User: The target is an AMP-binding protein from Staphylococcaceae: MKDIVYSLIENEKNYPDQIAIRHNDETINYRELNQYTNRLAELIKDSQSPLIVYGHMSPYMIVGMLASLKAGCGYVPIDVSMPEDRISSIIEKVEPDYTLNTTESLLDIKHNHIFDLNIFNDMDTS

The starting nanobody, numbered sequentially, is: QVQLVESGGGLVQAGGSLRLSCTASGYTFDDLDAAWYRQAPGKERELVAAIIFNILIIYADSVKGRFTISRDNTKNTVSLQMDSLKPEDTAVYYCNAWFFDYEDLTMQNFWGQGTQVTVSS

Reply: Every structure and binding outcome here is a computed prediction, not a measurement.

User: What does F53D do in the binder's CDR2?

Reply: F53 rests against the target's M61, I62 and M65. The swap is predicted to leave binding about level, so the start remains the running best. D53 keeps only I62, but new contacts from the binder's L56, I57 and K64 may compensate.

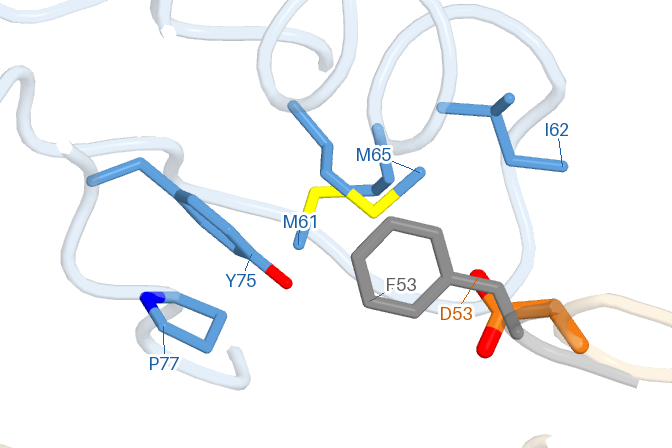
F53D beside the target's M61, I62 and M65, with the old side chain gray, the new orange and the target blue. Here and below, any dashes link polar atoms that lie close in one sampled model; the text follows the consensus of the predictions, so the two can differ.

User: And D33Q in CDR1?

Reply: D33 only grazes the target's Y75. Predicted binding hardly moves, and the swap is dropped. Q33 finds no lasting partner, suggesting neither residue contributes much.

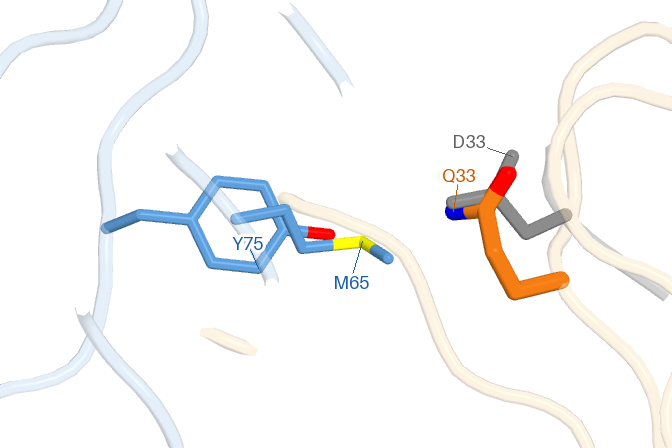
D33Q near the target's M65 and Y75.

User: What about I52L+I55T+I57M+M107H?

Reply: In CDR2, I52 touches the target's I4 and M65, I55 touches I21, H23, M57 and I62, and I57 has no consistent partner. CDR3's M107 lies against the target's Y75. The set is predicted to boost binding and becomes the running best. L52 adds the target's I62, T55 hydrogen-bonds to H23, the binder's M57 pairs backbones with R22, and H107 bonds to Y75's backbone. These hydrogen bonds may help, though no swap is isolated.

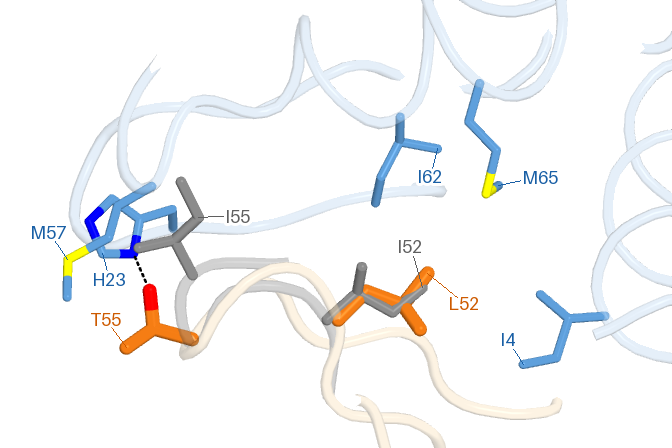
I55T and I52L near the target's H23, M57, I62 and M65, with the old binder overlaid on the new pose.

User: How does L56D fare?

Reply: CDR2's L56 now contacts the target's H23, M57, S58, P59 and I62. This variant is predicted to bind better and takes over as the running best. D56 keeps I62 and hydrogen-bonds to H23, while the binder's H107 and N109 reach the target's M1. A small polar group may suit the histidine's surroundings better than leucine.

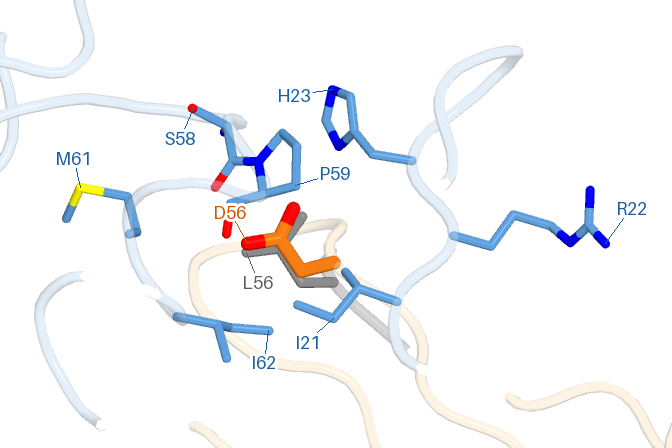
L56D beside the target's H23, S58, P59 and I62.

User: What happens with F53R?

Reply: F53 sits among the target's M61, I62, M65 and Y75. Arginine is predicted to diminish binding sharply and is discarded. R53 holds no stable contact, the pose shifts, and framework residues Y37 and L47 lose contacts. A long, charged chain probably fits this greasy patch poorly, though the shorter aspartate is tolerated in the starting design.

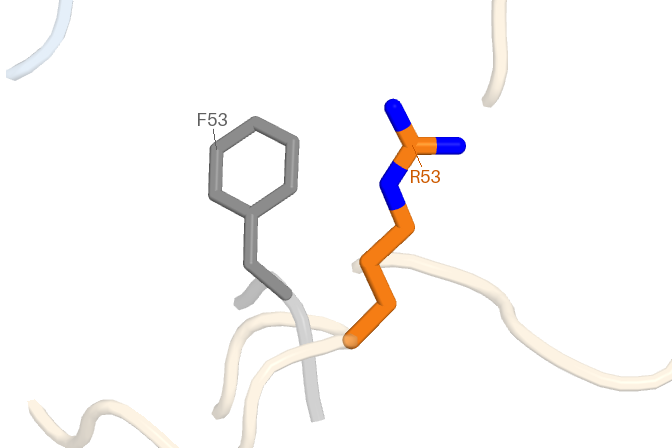
F53R, with the old binder overlaid on the new pose and no target residue near enough to draw.

User: And T55A+Y102L?

Reply: T55 bonds to the target's H23 and touches its M57. CDR3's Y102 bonds to the backbone of the target's P77 and leans on M82 and I90. The pair is predicted to bind far worse, so the running best stays. The binder moves, A55 loses its partners, and L102 reaches only V76. Shrinking both side chains plausibly loosens both loops.

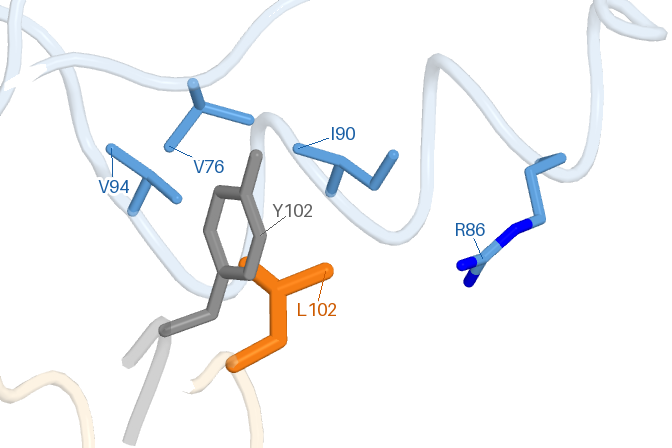
Y102L near the target's V76, R86, I90 and V94, with the old binder overlaid on the new pose.

User: What about T55R+Y102F?

Reply: T55 again starts at the target's H23 and M57, and Y102 at P77, M82 and I90. These swaps are predicted to diminish binding greatly and are not kept. No reliable pose emerges, so contacts cannot explain the loss or assign blame.

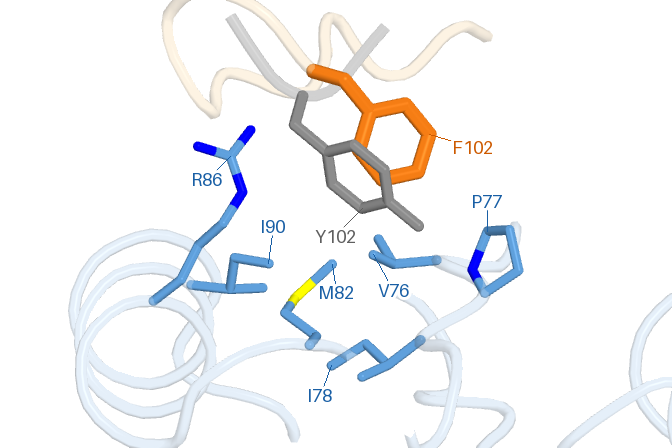
Y102F with the target's P77, M82 and I90.

User: How about L52V+D56Y+N96M+F100L?

Reply: L52 touches the target's I62 and M65, and D56 engages H23 and I62. In CDR3, N96 brushes the target's M1, and F100 covers V76 and P77. The variant is predicted to bind worse and is set aside. V52 and M96 change little, Y56 trades H23 for I21, and L100 loses P77. The pose shifts and T55's bond to H23 disappears too, so disruption at either patch could be responsible.

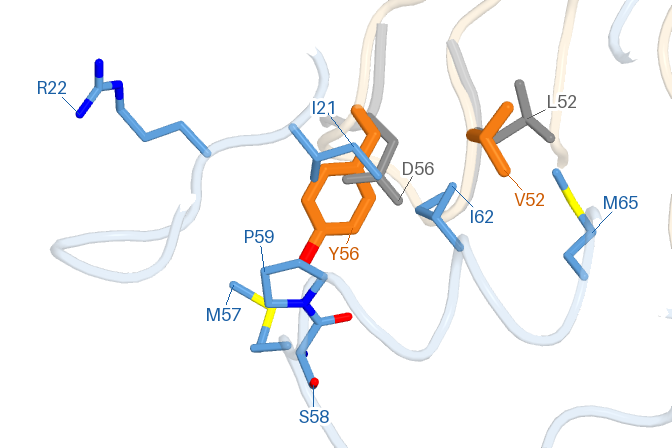
D56Y and L52V near the target's I21, I62 and M65, with the old binder overlaid on the new pose.

User: What does L52I+T55I do?

Reply: L52 contacts the target's I62 and M65, and T55 its H23 and M57. Restoring both isoleucines is predicted to boost binding, giving a new running best. I52 keeps the same partners, while I55 spreads across the target's H23, M57, S58, P59 and I62. Broader nonpolar packing probably outweighs the hydrogen bonds lost from binder positions 55, 56 and 57, although the two swaps are not separated.

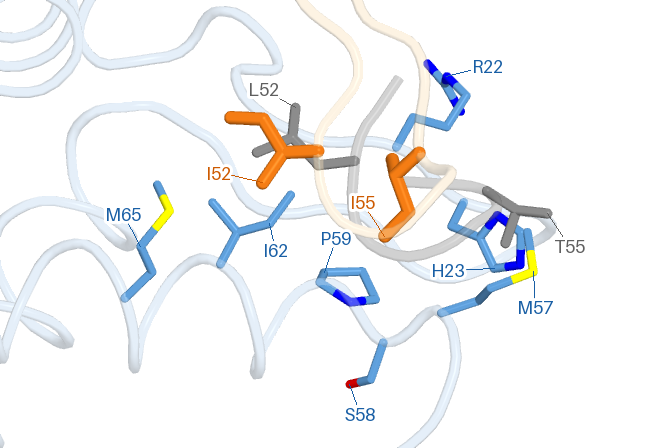
T55I and L52I beside the target's H23, M57, S58, P59, I62 and M65.

User: And Y59M+H107K?

Reply: CDR2's Y59 touches the target's L8 and Y30 and bonds to A20's backbone. H107 touches the target's M1 and Y75 and bonds to Y75's backbone. Together the swaps are predicted to diminish binding, and neither is kept. M59 retains only L8. K107 forms a salt bridge with the target's D3, but the binder's R45 loses its own, so the exchange may not repay the lost ring contacts.

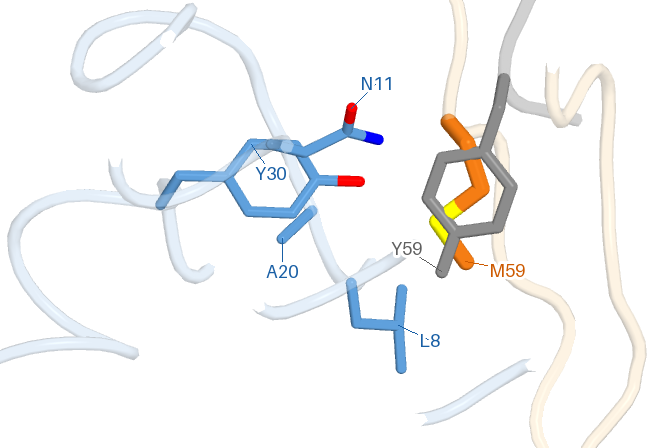
Y59M near the target's L8, A20 and Y30.

User: What about F53Y+M57V?

Reply: F53 nestles among the target's M61, I62, M65, Y75 and P77, and the binder's M57 lies on I21 and I62. This variant is predicted to bind much worse, leaving the running best in place. V57 keeps both partners, but Y53 holds only M61. The added hydroxyl may fit badly, though M57V could contribute.

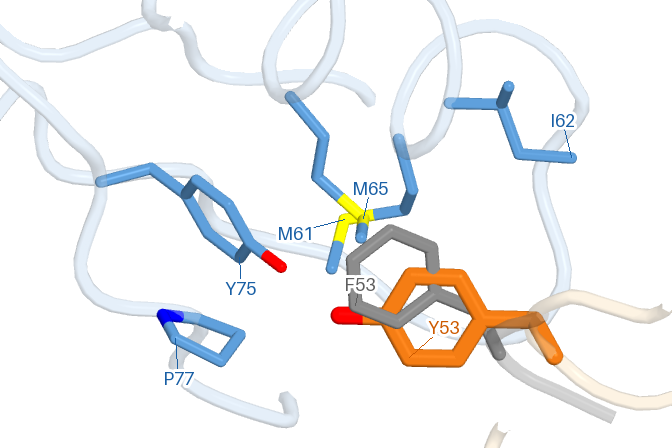
F53Y with the target's M61, I62, M65, Y75 and P77.

User: How does D33L+F53R+I55N+Y102H fare?

Reply: D33 skims the target's Y75, F53 fills the patch around M61 and M65, I55 spans H23 and M57 through P59, and Y102 holds P77, M82 and I90. The combination is predicted to diminish binding severely and is dropped. In a shifted pose, L33 gains the target's I4 and M65, R53 reaches only M57, and N55 just brushes R22. H102 keeps the backbone bond but loses I90. Lost hydrophobic packing is a likely cause, and F53R alone already brings a large predicted loss.

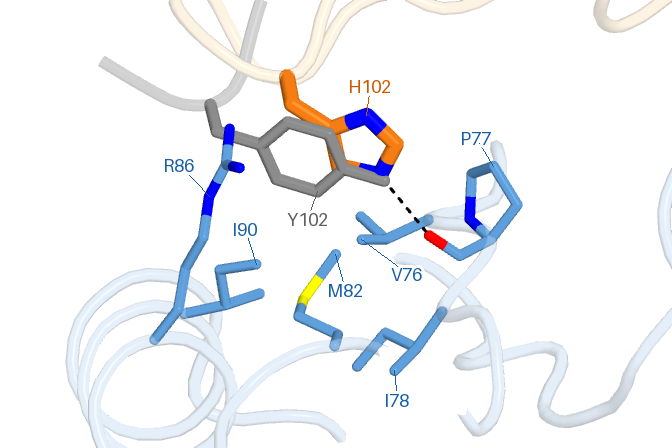
Y102H near the target's P77, M82 and I90.

User: And Y102W?

Reply: Y102 bonds to the backbone of the target's P77 and contacts P77, M82 and I90. Tryptophan is predicted to bind about equally well, so tyrosine stays. W102 lacks the bond but covers V76, M82 and I90, suggesting that a larger ring can make up for it.

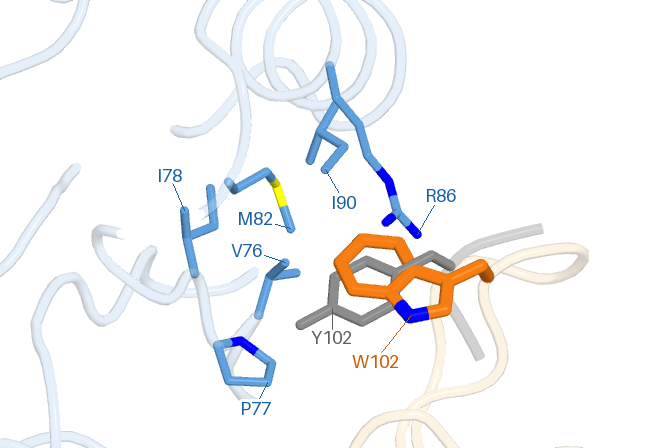
Y102W beside the target's V76, P77, M82 and I90.

User: What happens with Y59F+F100M?

Reply: Y59 engages the target's L8, A20 and Y30, and F100 its V76 and P77. Predicted binding is essentially unchanged, and so is the running best. F59 settles against I4, S7 and L8 with a backbone bond to N11, while M100 keeps both partners. Comparable nonpolar coverage seems sufficient.

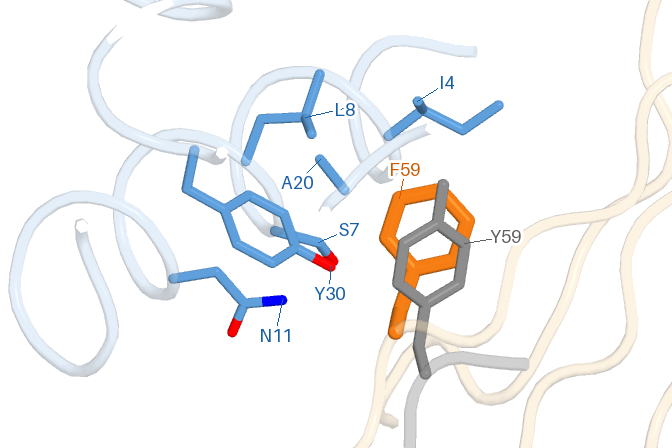
Y59F near the target's I4, S7, L8 and N11.

User: What about D56F+F100L?

Reply: D56 now only grazes the target's R22, while F100 covers V76 and P77. The pair is predicted to bind far worse and is discarded. F56 gains I21 and I62, but L100 loses P77, and the framework's R45 loses its salt bridge to the target's D3. Either a bulky ring at 56 or poorer coverage at 100 could explain it.

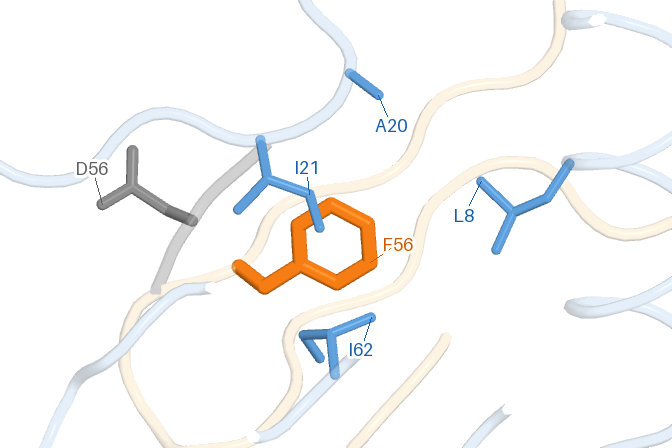
D56F beside the target's I21 and I62.

User: Which design comes out best overall?

Reply: The one carrying L56D+I57M+M107H, which is predicted to bind far better than the start: QVQLVESGGGLVQAGGSLRLSCTASGYTFDDLDAAWYRQAPGKERELVAAIIFNIDMIYADSVKGRFTISRDNTKNTVSLQMDSLKPEDTAVYYCNAWFFDYEDLTHQNFWGQGTQVTVSS

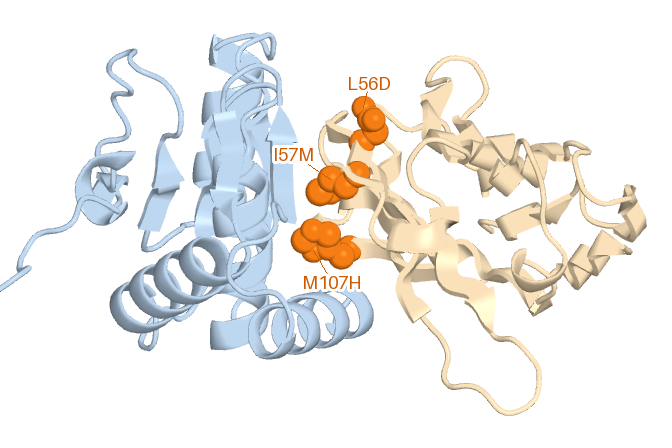
The final complex, with the target pale blue, the binder pale orange and the changed side chains as orange spheres.

User: What does this target want from a binder?

Reply: The predictions favor a hydrophobic CDR2: F53 against the target's M61, I62, M65, Y75 and P77, flanked by I52 and I55, with the binder's M57 on I21 and I62. Position 56 does best with a small, polar aspartate, even though its hydrogen bond does not persist. Position 59 accepts tyrosine or phenylalanine against the target's L8.

In CDR3, they favor phenylalanine or methionine at 100 over the target's V76 and P77, tyrosine or tryptophan at 102 against M82 and I90, and histidine at 107 by Y75. The unchanged W98, L105 and framework R45 add contacts at the target's Y75, V94 and D3, respectively.

The clearest thing to avoid is arginine at 53. Tyrosine at 53, aromatics at 56, leucine at 100, smaller residues at 102, lysine at 107, and alanine, arginine or asparagine at 55 are also suspect, though each appears only alongside other swaps.